Interviewer: The target is a class I cytochrome c from Cyanobacteriota: MISLKNLKKNLTAFLLILTLAFVEIATNSQIAIADTATNPATAAEVFTANCAGCHINGSNIIRRGKNLKQKALKKYGMDSIANISNLVTNGKGIMPAYKNRLSEQQIIDVSAYVLSQAETDWK

The starting nanobody, numbered sequentially, is: EVQLVESGGGQVETGGSLRLSCQASGSFFSLYNVAWFRQRPGKEREFVATIRGDDGDTTYGSSVKGRFTISRDNAKSTVYLQMNSLKPEDTAVYYCYAVHDEDESWGQGTQVTVSS

Computed backbone of the complex, before any changes:
Amino acid sequence: MISLKNLKKNLTAFLLILTLAFVEIATNSQIAIADTATNPATAAEVFTANCAGCHINGSNIIRRGKNLKQKALKKYGMDSIANISNLVTNGKGIMPAYKNRLSEQQIIDVSAYVLSQAETDWK
Amino acid sequence: EVQLVESGGGQVETGGSLRLSCQASGSFFSLYNVAWFRQRPGKEREFVATIRGDDGDTTYGSSVKGRFTISRDNAKSTVYLQMNSLKPEDTAVYYCYAVHDEDESWGQGTQVTVSS
Repeated sequence: MISLKNLKKNLTAFLLILTLAFVEIATNSQIAIADTATNPATAAEVFTANCAGCHINGSNIIRRGKNLKQKALKKYGMDSIANISNLVTNGKGIMPAYKNRLSEQQIIDVSAYVLSQAETDWK
Repeated sequence: EVQLVESGGGQVETGGSLRLSCQASGSFFSLYNVAWFRQRPGKEREFVATIRGDDGDTTYGSSVKGRFTISRDNAKSTVYLQMNSLKPEDTAVYYCYAVHDEDESWGQGTQVTVSS
């Protein structure tokens, strides 16, 4: 009477949701997942959709010296999750603010992504 | 300081096309990197597209890639934004921005309205 195929589809969907929930951990472990993607979008996907227009491969197409490589991040005091997150939240100059487009967690995650990518020179 | 004037905005139906122009006054326009930004009412400014002066390299925001094309004509000191397959969410004031070294400038903006 009940379709086993529908139950398997729903179980597969629930398993995918549960695995993403385990990554989040039920406690307030937001800092533990700063370098990993969270649902609904990965940090890499957030970067591609929102940042890569100007910052592809850690560059800055408009102002090449203000790029996302380790040397520039250190020079401009942007070598921390907190400082990058504040910049992304509030914007600066021509860089738009993202506080009304990205969640606080997405901003933290993409900021950690930038630092992680800078450590490997965006490779 | 370079001065920028946008034109070509207006009202168009969904699926339509518009071509924006950003005309510069001043010398040495070919040295400037030029970008388009847009701002919907009550929203933060959003990157649309850019074209570099030195090599003509272009990039696009993810929401417009494949539909919009930025180009430049240095002889006319003008940058264009060809906007195809327009959607209601493209409704915004479009701003031109140019920069070379410490000289940067914004245009006053041109309204684009896409009706359903």

Designer: All structures and changes in binding here are predictions, not measurements.

Interviewer: Are the binder substitutions A35Y, R52F and D54K harmful or helpful to the complex?

Designer: Very harmful, as predicted. In CDR2, R52 hydrogen-bonds to the backbone of target I61 and D54 forms a salt bridge with target R64. Lysine may repel that arginine, and tyrosine in CDR1 may crowd target I62, but the variant has no reliable pose to check.

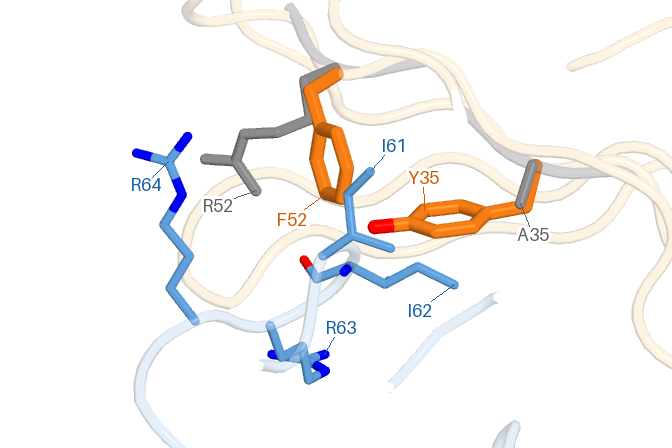
R52F and A35Y on the baseline pose near target I61, I62 and R64, with old side chains gray, new ones orange and target residues blue. In every panel, a dashed line is a polar contact in that particular model; the discussion ignores those that don't recur across predictions.

Interviewer: How does R52K with Y97N compare with the baseline?

Designer: Its predicted affinity falls far short, and its placement is uncertain. Lysine keeps the charge but lacks arginine's flat, branched tip. In CDR3, small, polar asparagine probably replaces Y97 poorly against the hydrophobic target I94.

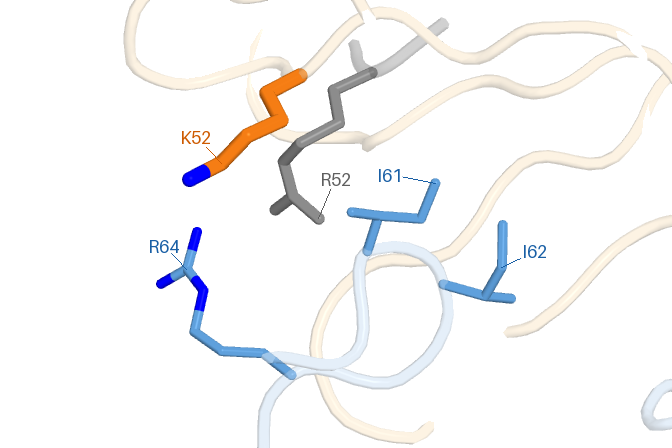
R52K beside target I61, I62 and R64.

Interviewer: Does the variant with R52F, Y97V and D101Q gain or lose affinity?

Designer: It loses predicted affinity. F52 still rests against target I61 and R64 but cannot make the hydrogen bond. V97 keeps contact with target I94, and Q101 keeps its backbone bond to target R63. Binder T59 and S62 also lose hydrogen bonds, which new hydrophobic contacts apparently do not offset.

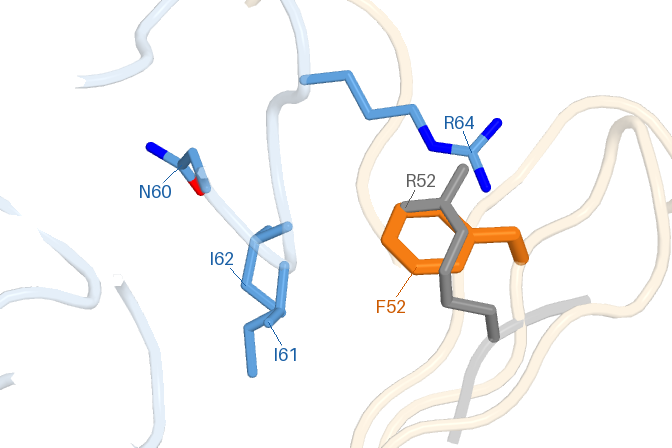
R52F beside target I61 and R64.

Interviewer: Do N33F, D57K and Y97R help or harm?

Designer: They are predicted to do great harm, leaving no dependable pose. N33, in CDR1, hydrogen-bonds to the backbone of target I62, which a phenylalanine side chain cannot do. The other substitutions add positive charge facing an arginine-rich surface, another possible cost.

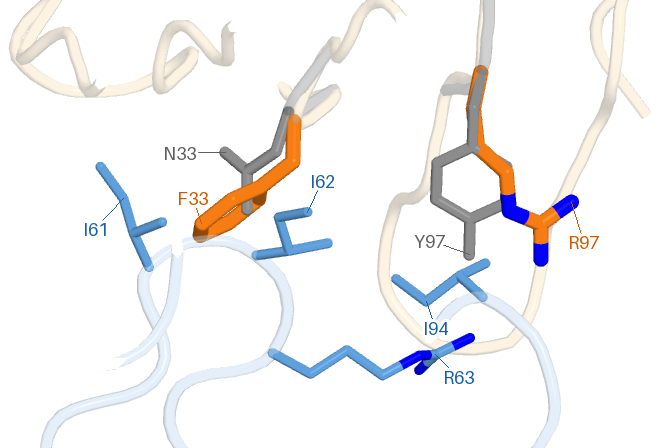
N33F and Y97R on the baseline pose near target I62, R63 and I94.

Interviewer: Where does T50F with Y97W stand against the baseline?

Designer: Far below it in predicted affinity. T50, in CDR2, lies against target I61 and I62, and Y97 against target I94. Larger rings may not fit, though the modelled complex is too uncertain to show a clash.

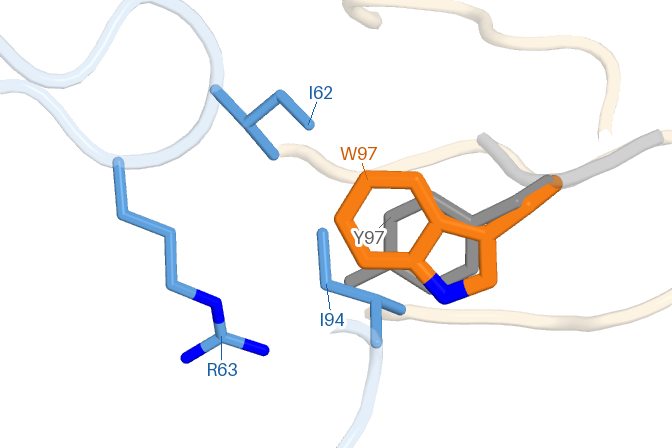
Y97W near target I62, R63 and I94.

Interviewer: Is affinity gained or lost with Y97Q, D101Y and E104Y?

Designer: Much is lost in the prediction, along with any clear pose. These CDR3 substitutions remove the ring against target I94 and two negative charges, including E104's salt bridge with target R63. Any of these could matter.

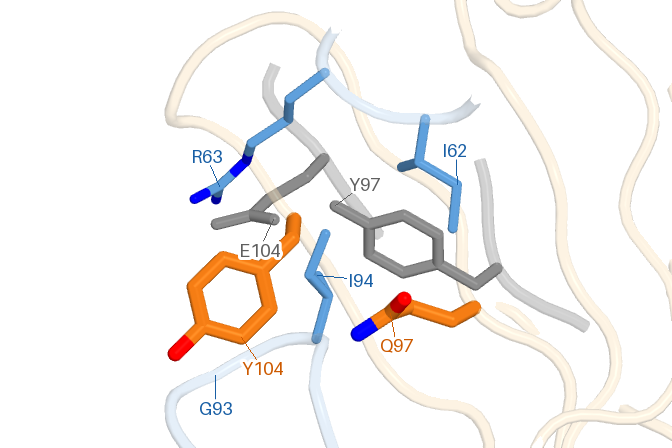
Y97Q and E104Y near target R63 and I94.

Interviewer: What do R52L, G53A and D103S do to the complex?

Designer: They are predicted to weaken it. L52 touches target R64 but gives up both the packing and the hydrogen bond with target I61, a plausible cause. Binder T59 also loses its hold on target G53. Binder positions 53 and 103 make no lasting contact before or after.

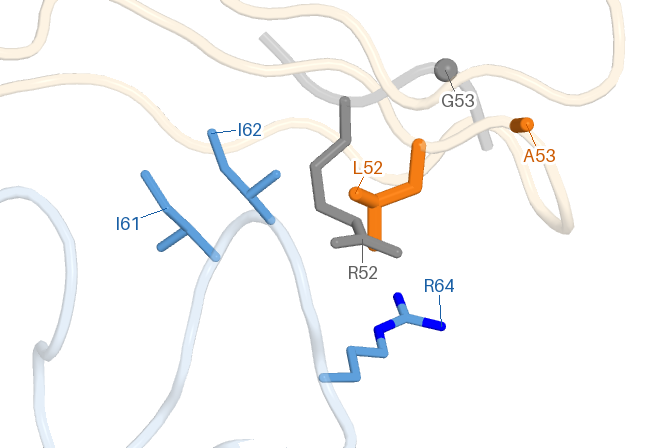
Binder R52L and G53A near target I61 and R64.

Interviewer: How does R52D with D101Q measure up?

Designer: It falls far short in predicted affinity, with no trustworthy pose. Aspartate might seem suited to target R64, but it is probably too short to replace arginine's contacts with target I61. Q101 also removes a negative charge near target R63.

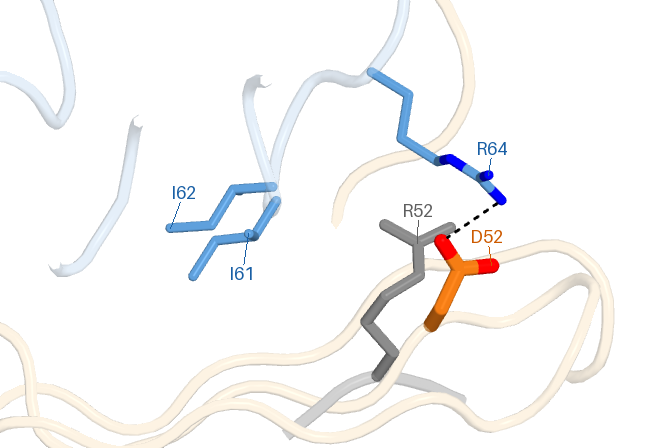
R52D beside target I61 and R64.

Interviewer: Do R52Y, D55Q and E104P raise or lower affinity?

Designer: They lower it sharply in the prediction, and the binder finds no definite position. D55 and E104 pair with target R64 and R63 respectively, and neither replacement is charged. Proline may also distort CDR3. Tyrosine's own effect cannot be separated out.

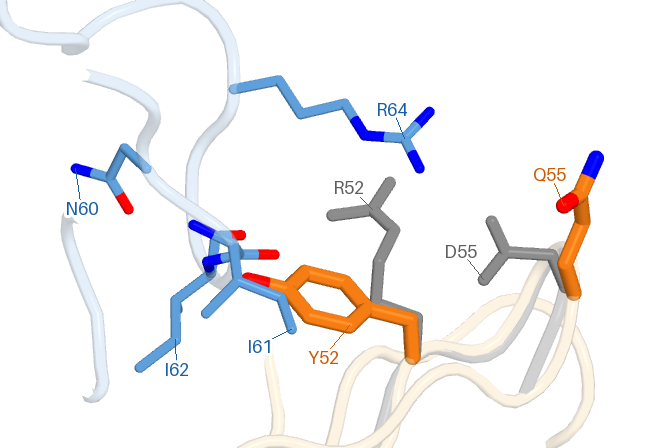
R52Y and D55Q on the baseline pose near target I61 and R64.

Interviewer: Is T50M with T59L helpful or harmful?

Designer: Very harmful, by prediction. Both CDR2 threonines touch target I61, and T59 hydrogen-bonds to the backbone of target G53. The replacements are bulkier and lack hydroxyls, which may explain why no convincing pose emerges.

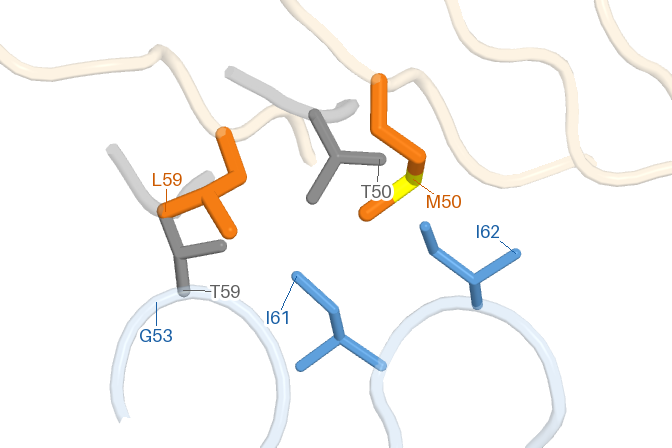
T59L and T50M near target G53, I61 and I62.

Interviewer: How does the variant with R52Y, G53A and Y97V compare?

Designer: It outperforms the baseline in predicted affinity and replaces it. Y52 keeps the hydrogen bond to target I61 and the packing against I61 and R64, without putting a positive charge beside R64. V97 still meets target I94, binder A53 makes no stable contact, and framework E44 gains a salt bridge with target R101. Relief of repulsion is a likely contributor, though the substitutions share the credit.

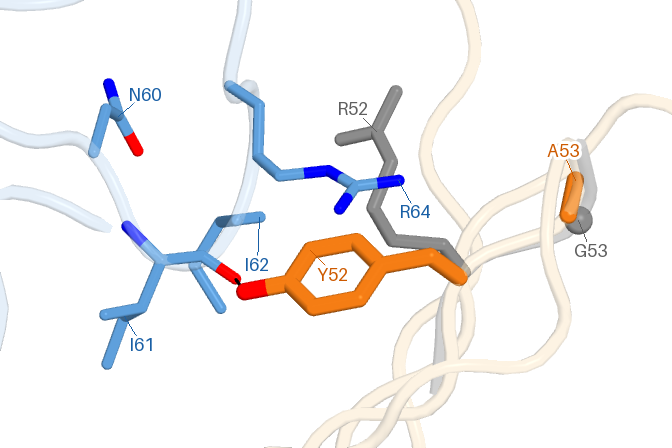
Binder R52Y and G53A near target I61 and R64, with the old binder laid onto the new pose.

Interviewer: From there, do D54E, V97F and D103E gain or lose affinity?

Designer: They gain predicted affinity, making this the baseline. E54 retains the salt bridge with target R64, E103 only grazes target R63, and binder E104 now also lies against R63. F97 may cover target I94 better than valine does, but its effect is not isolated.

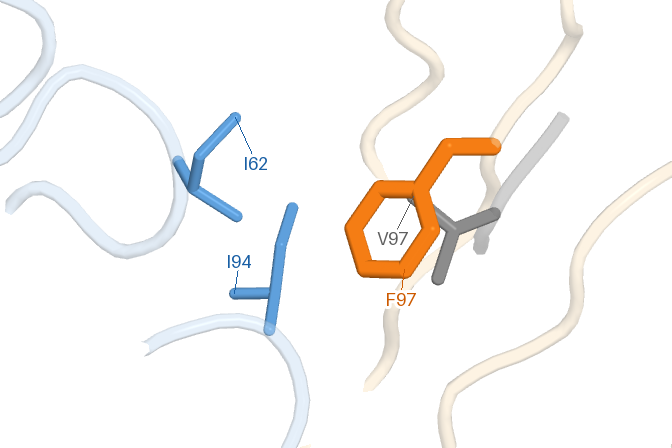
V97F beside target I62 and I94.

Interviewer: Does F28S with E54D help or harm?

Designer: Neither; it is predicted to be roughly neutral, so the baseline stays. Position 28, in CDR1, has no persistent target contact, and either acid at 54 reaches target R64. Length there seems to matter little.

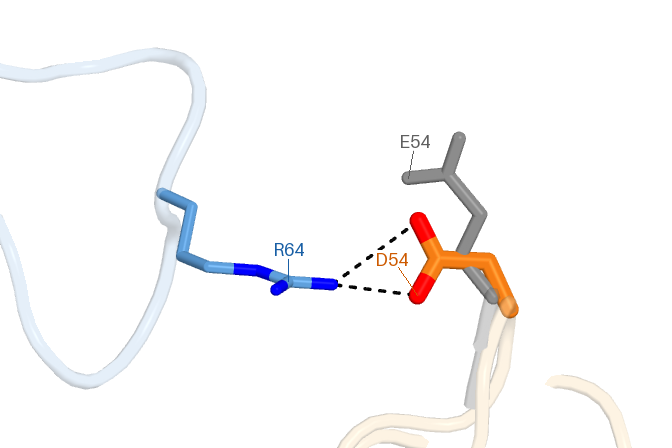
E54D beside target R64.

Interviewer: And how does Y52F with E54D compare?

Designer: It falls short in predicted affinity. D54 keeps its salt bridge and F52 its packing, but the hydrogen bond from 52 to target I61 disappears, although binder T50 gains one there. Since E54D appears harmless in the previous variant, the missing tyrosine hydroxyl is the likely cause.

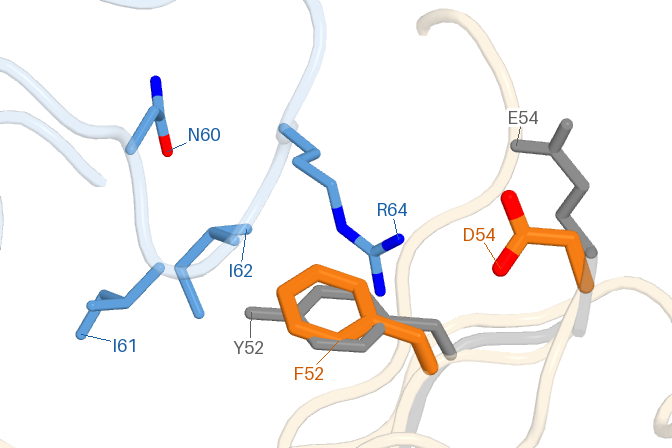
Y52F and E54D near target I61 and R64.

Interviewer: Does F28S with V99A gain or lose?

Designer: It gains predicted affinity and becomes the baseline. S28 makes no lasting contact, while A99, in CDR3, only brushes target I62 and R63, where valine presses against R63. Meanwhile binder T50 bonds to the backbone of target I61, D57 pairs with target R64, and F97 reaches target I62. F28S is part of an earlier neutral pair, so I suspect the smaller alanine lets its neighbours settle.

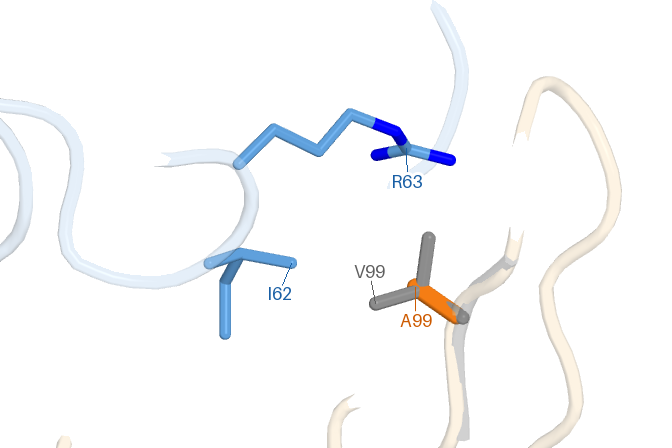
V99A beside target I62 and R63.

Interviewer: Are D55Q and E104L harmful or helpful?

Designer: Very harmful in the prediction, with no credible pose. D55 pairs with target R64. E104 pairs with target R63, lies along G93 and I94, and hydrogen-bonds to I94's backbone. Leucine could supply packing, but its side chain offers neither polar interaction.

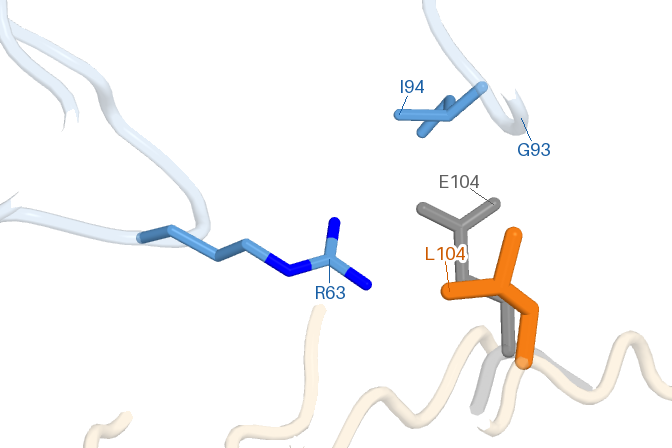
E104L on the baseline pose near target R63, G93 and I94.

Interviewer: How do A35E, T50V and E102Q fare against the baseline?

Designer: Far worse in predicted affinity, and the pose is unresolved. Valine lacks the hydroxyl T50 offers to the backbone of target I61. Glutamine cannot make E102's salt bridges with target K66 and K92, and E35 may bury a charge near target I62.

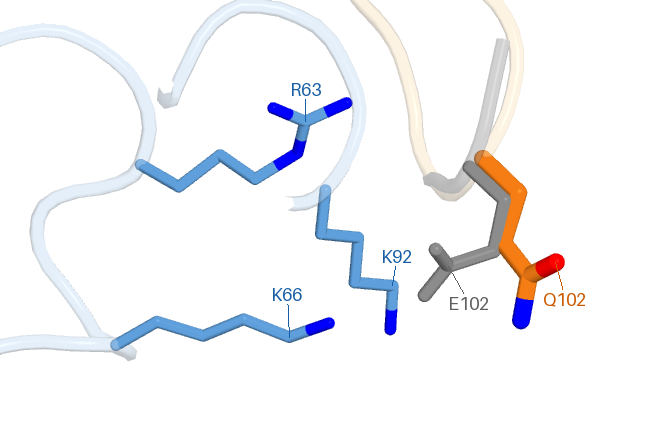
E102Q on the baseline pose near target K66 and K92.

Interviewer: Is affinity gained or lost with Y52K, D55L and D57H?

Designer: A great deal is predicted to be lost, and the pose shifts. K52 still touches target I61 but loses the hydrogen bond and the contact with target R64. L55 and H57 give up their predecessors' salt bridges with R64. Together they apparently loosen CDR2's hold on that arginine.

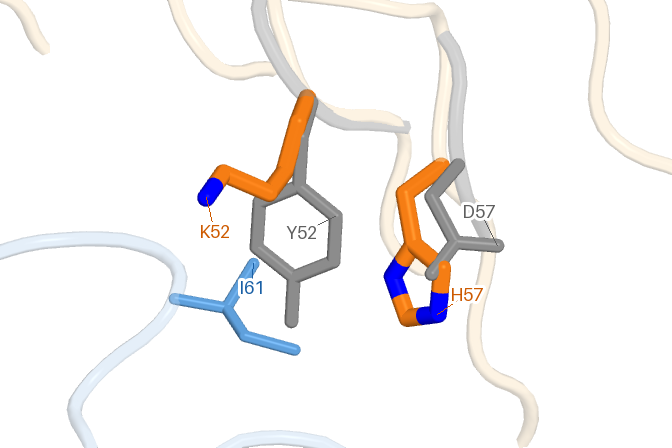
Y52K and D57H near target I61, with the old binder laid onto the new pose.

Interviewer: Which design is best overall?

Designer: The one carrying F28S, R52Y, G53A, D54E, Y97F, V99A and D103E. It has a confidently modelled interface and is predicted to bind far better than the start: EVQLVESGGGQVETGGSLRLSCQASGSSFSLYNVAWFRQRPGKEREFVATIYAEDGDTTYGSSVKGRFTISRDNAKSTVYLQMNSLKPEDTAVYYCFAAHDEEESWGQGTQVTVSS

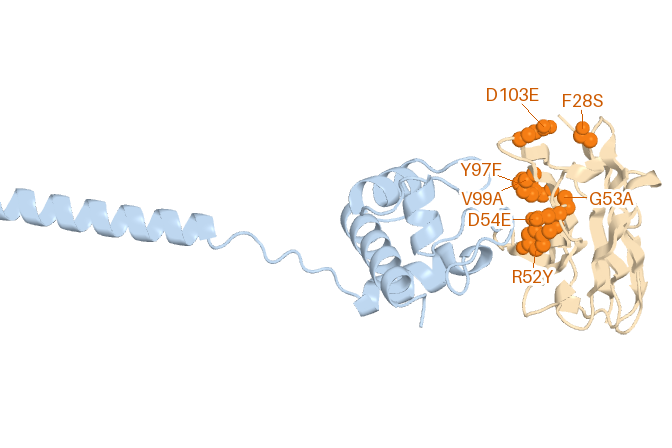
The final complex, with the target pale blue, the binder pale orange and side chains that differ from the start as orange spheres.

Interviewer: What does this target want from a binder?

Designer: The predictions favor acids facing its basic loop residues: binder 54, 55 and 57 for target R64, 104 for R63, 102 for K66 and K92, and 44 for R101. Either acid seems to serve at 54.

They also favor hydrogen bonds to the backbone of target I61 and I62, from binder N33, T50 and Y52, with tyrosine supplying both a ring and a hydroxyl without charge. Binder F37, F47, F97 and W106 provide aromatic cover for target I61, I62 and I94, and a small residue appears to suit binder position 99.

They argue against positive charge near target R64, neutralizing the interface acids, bulk at binder 35 or 50, and strongly polar side chains at 97. Those warnings come from combined substitutions, so each individual cost remains an inference.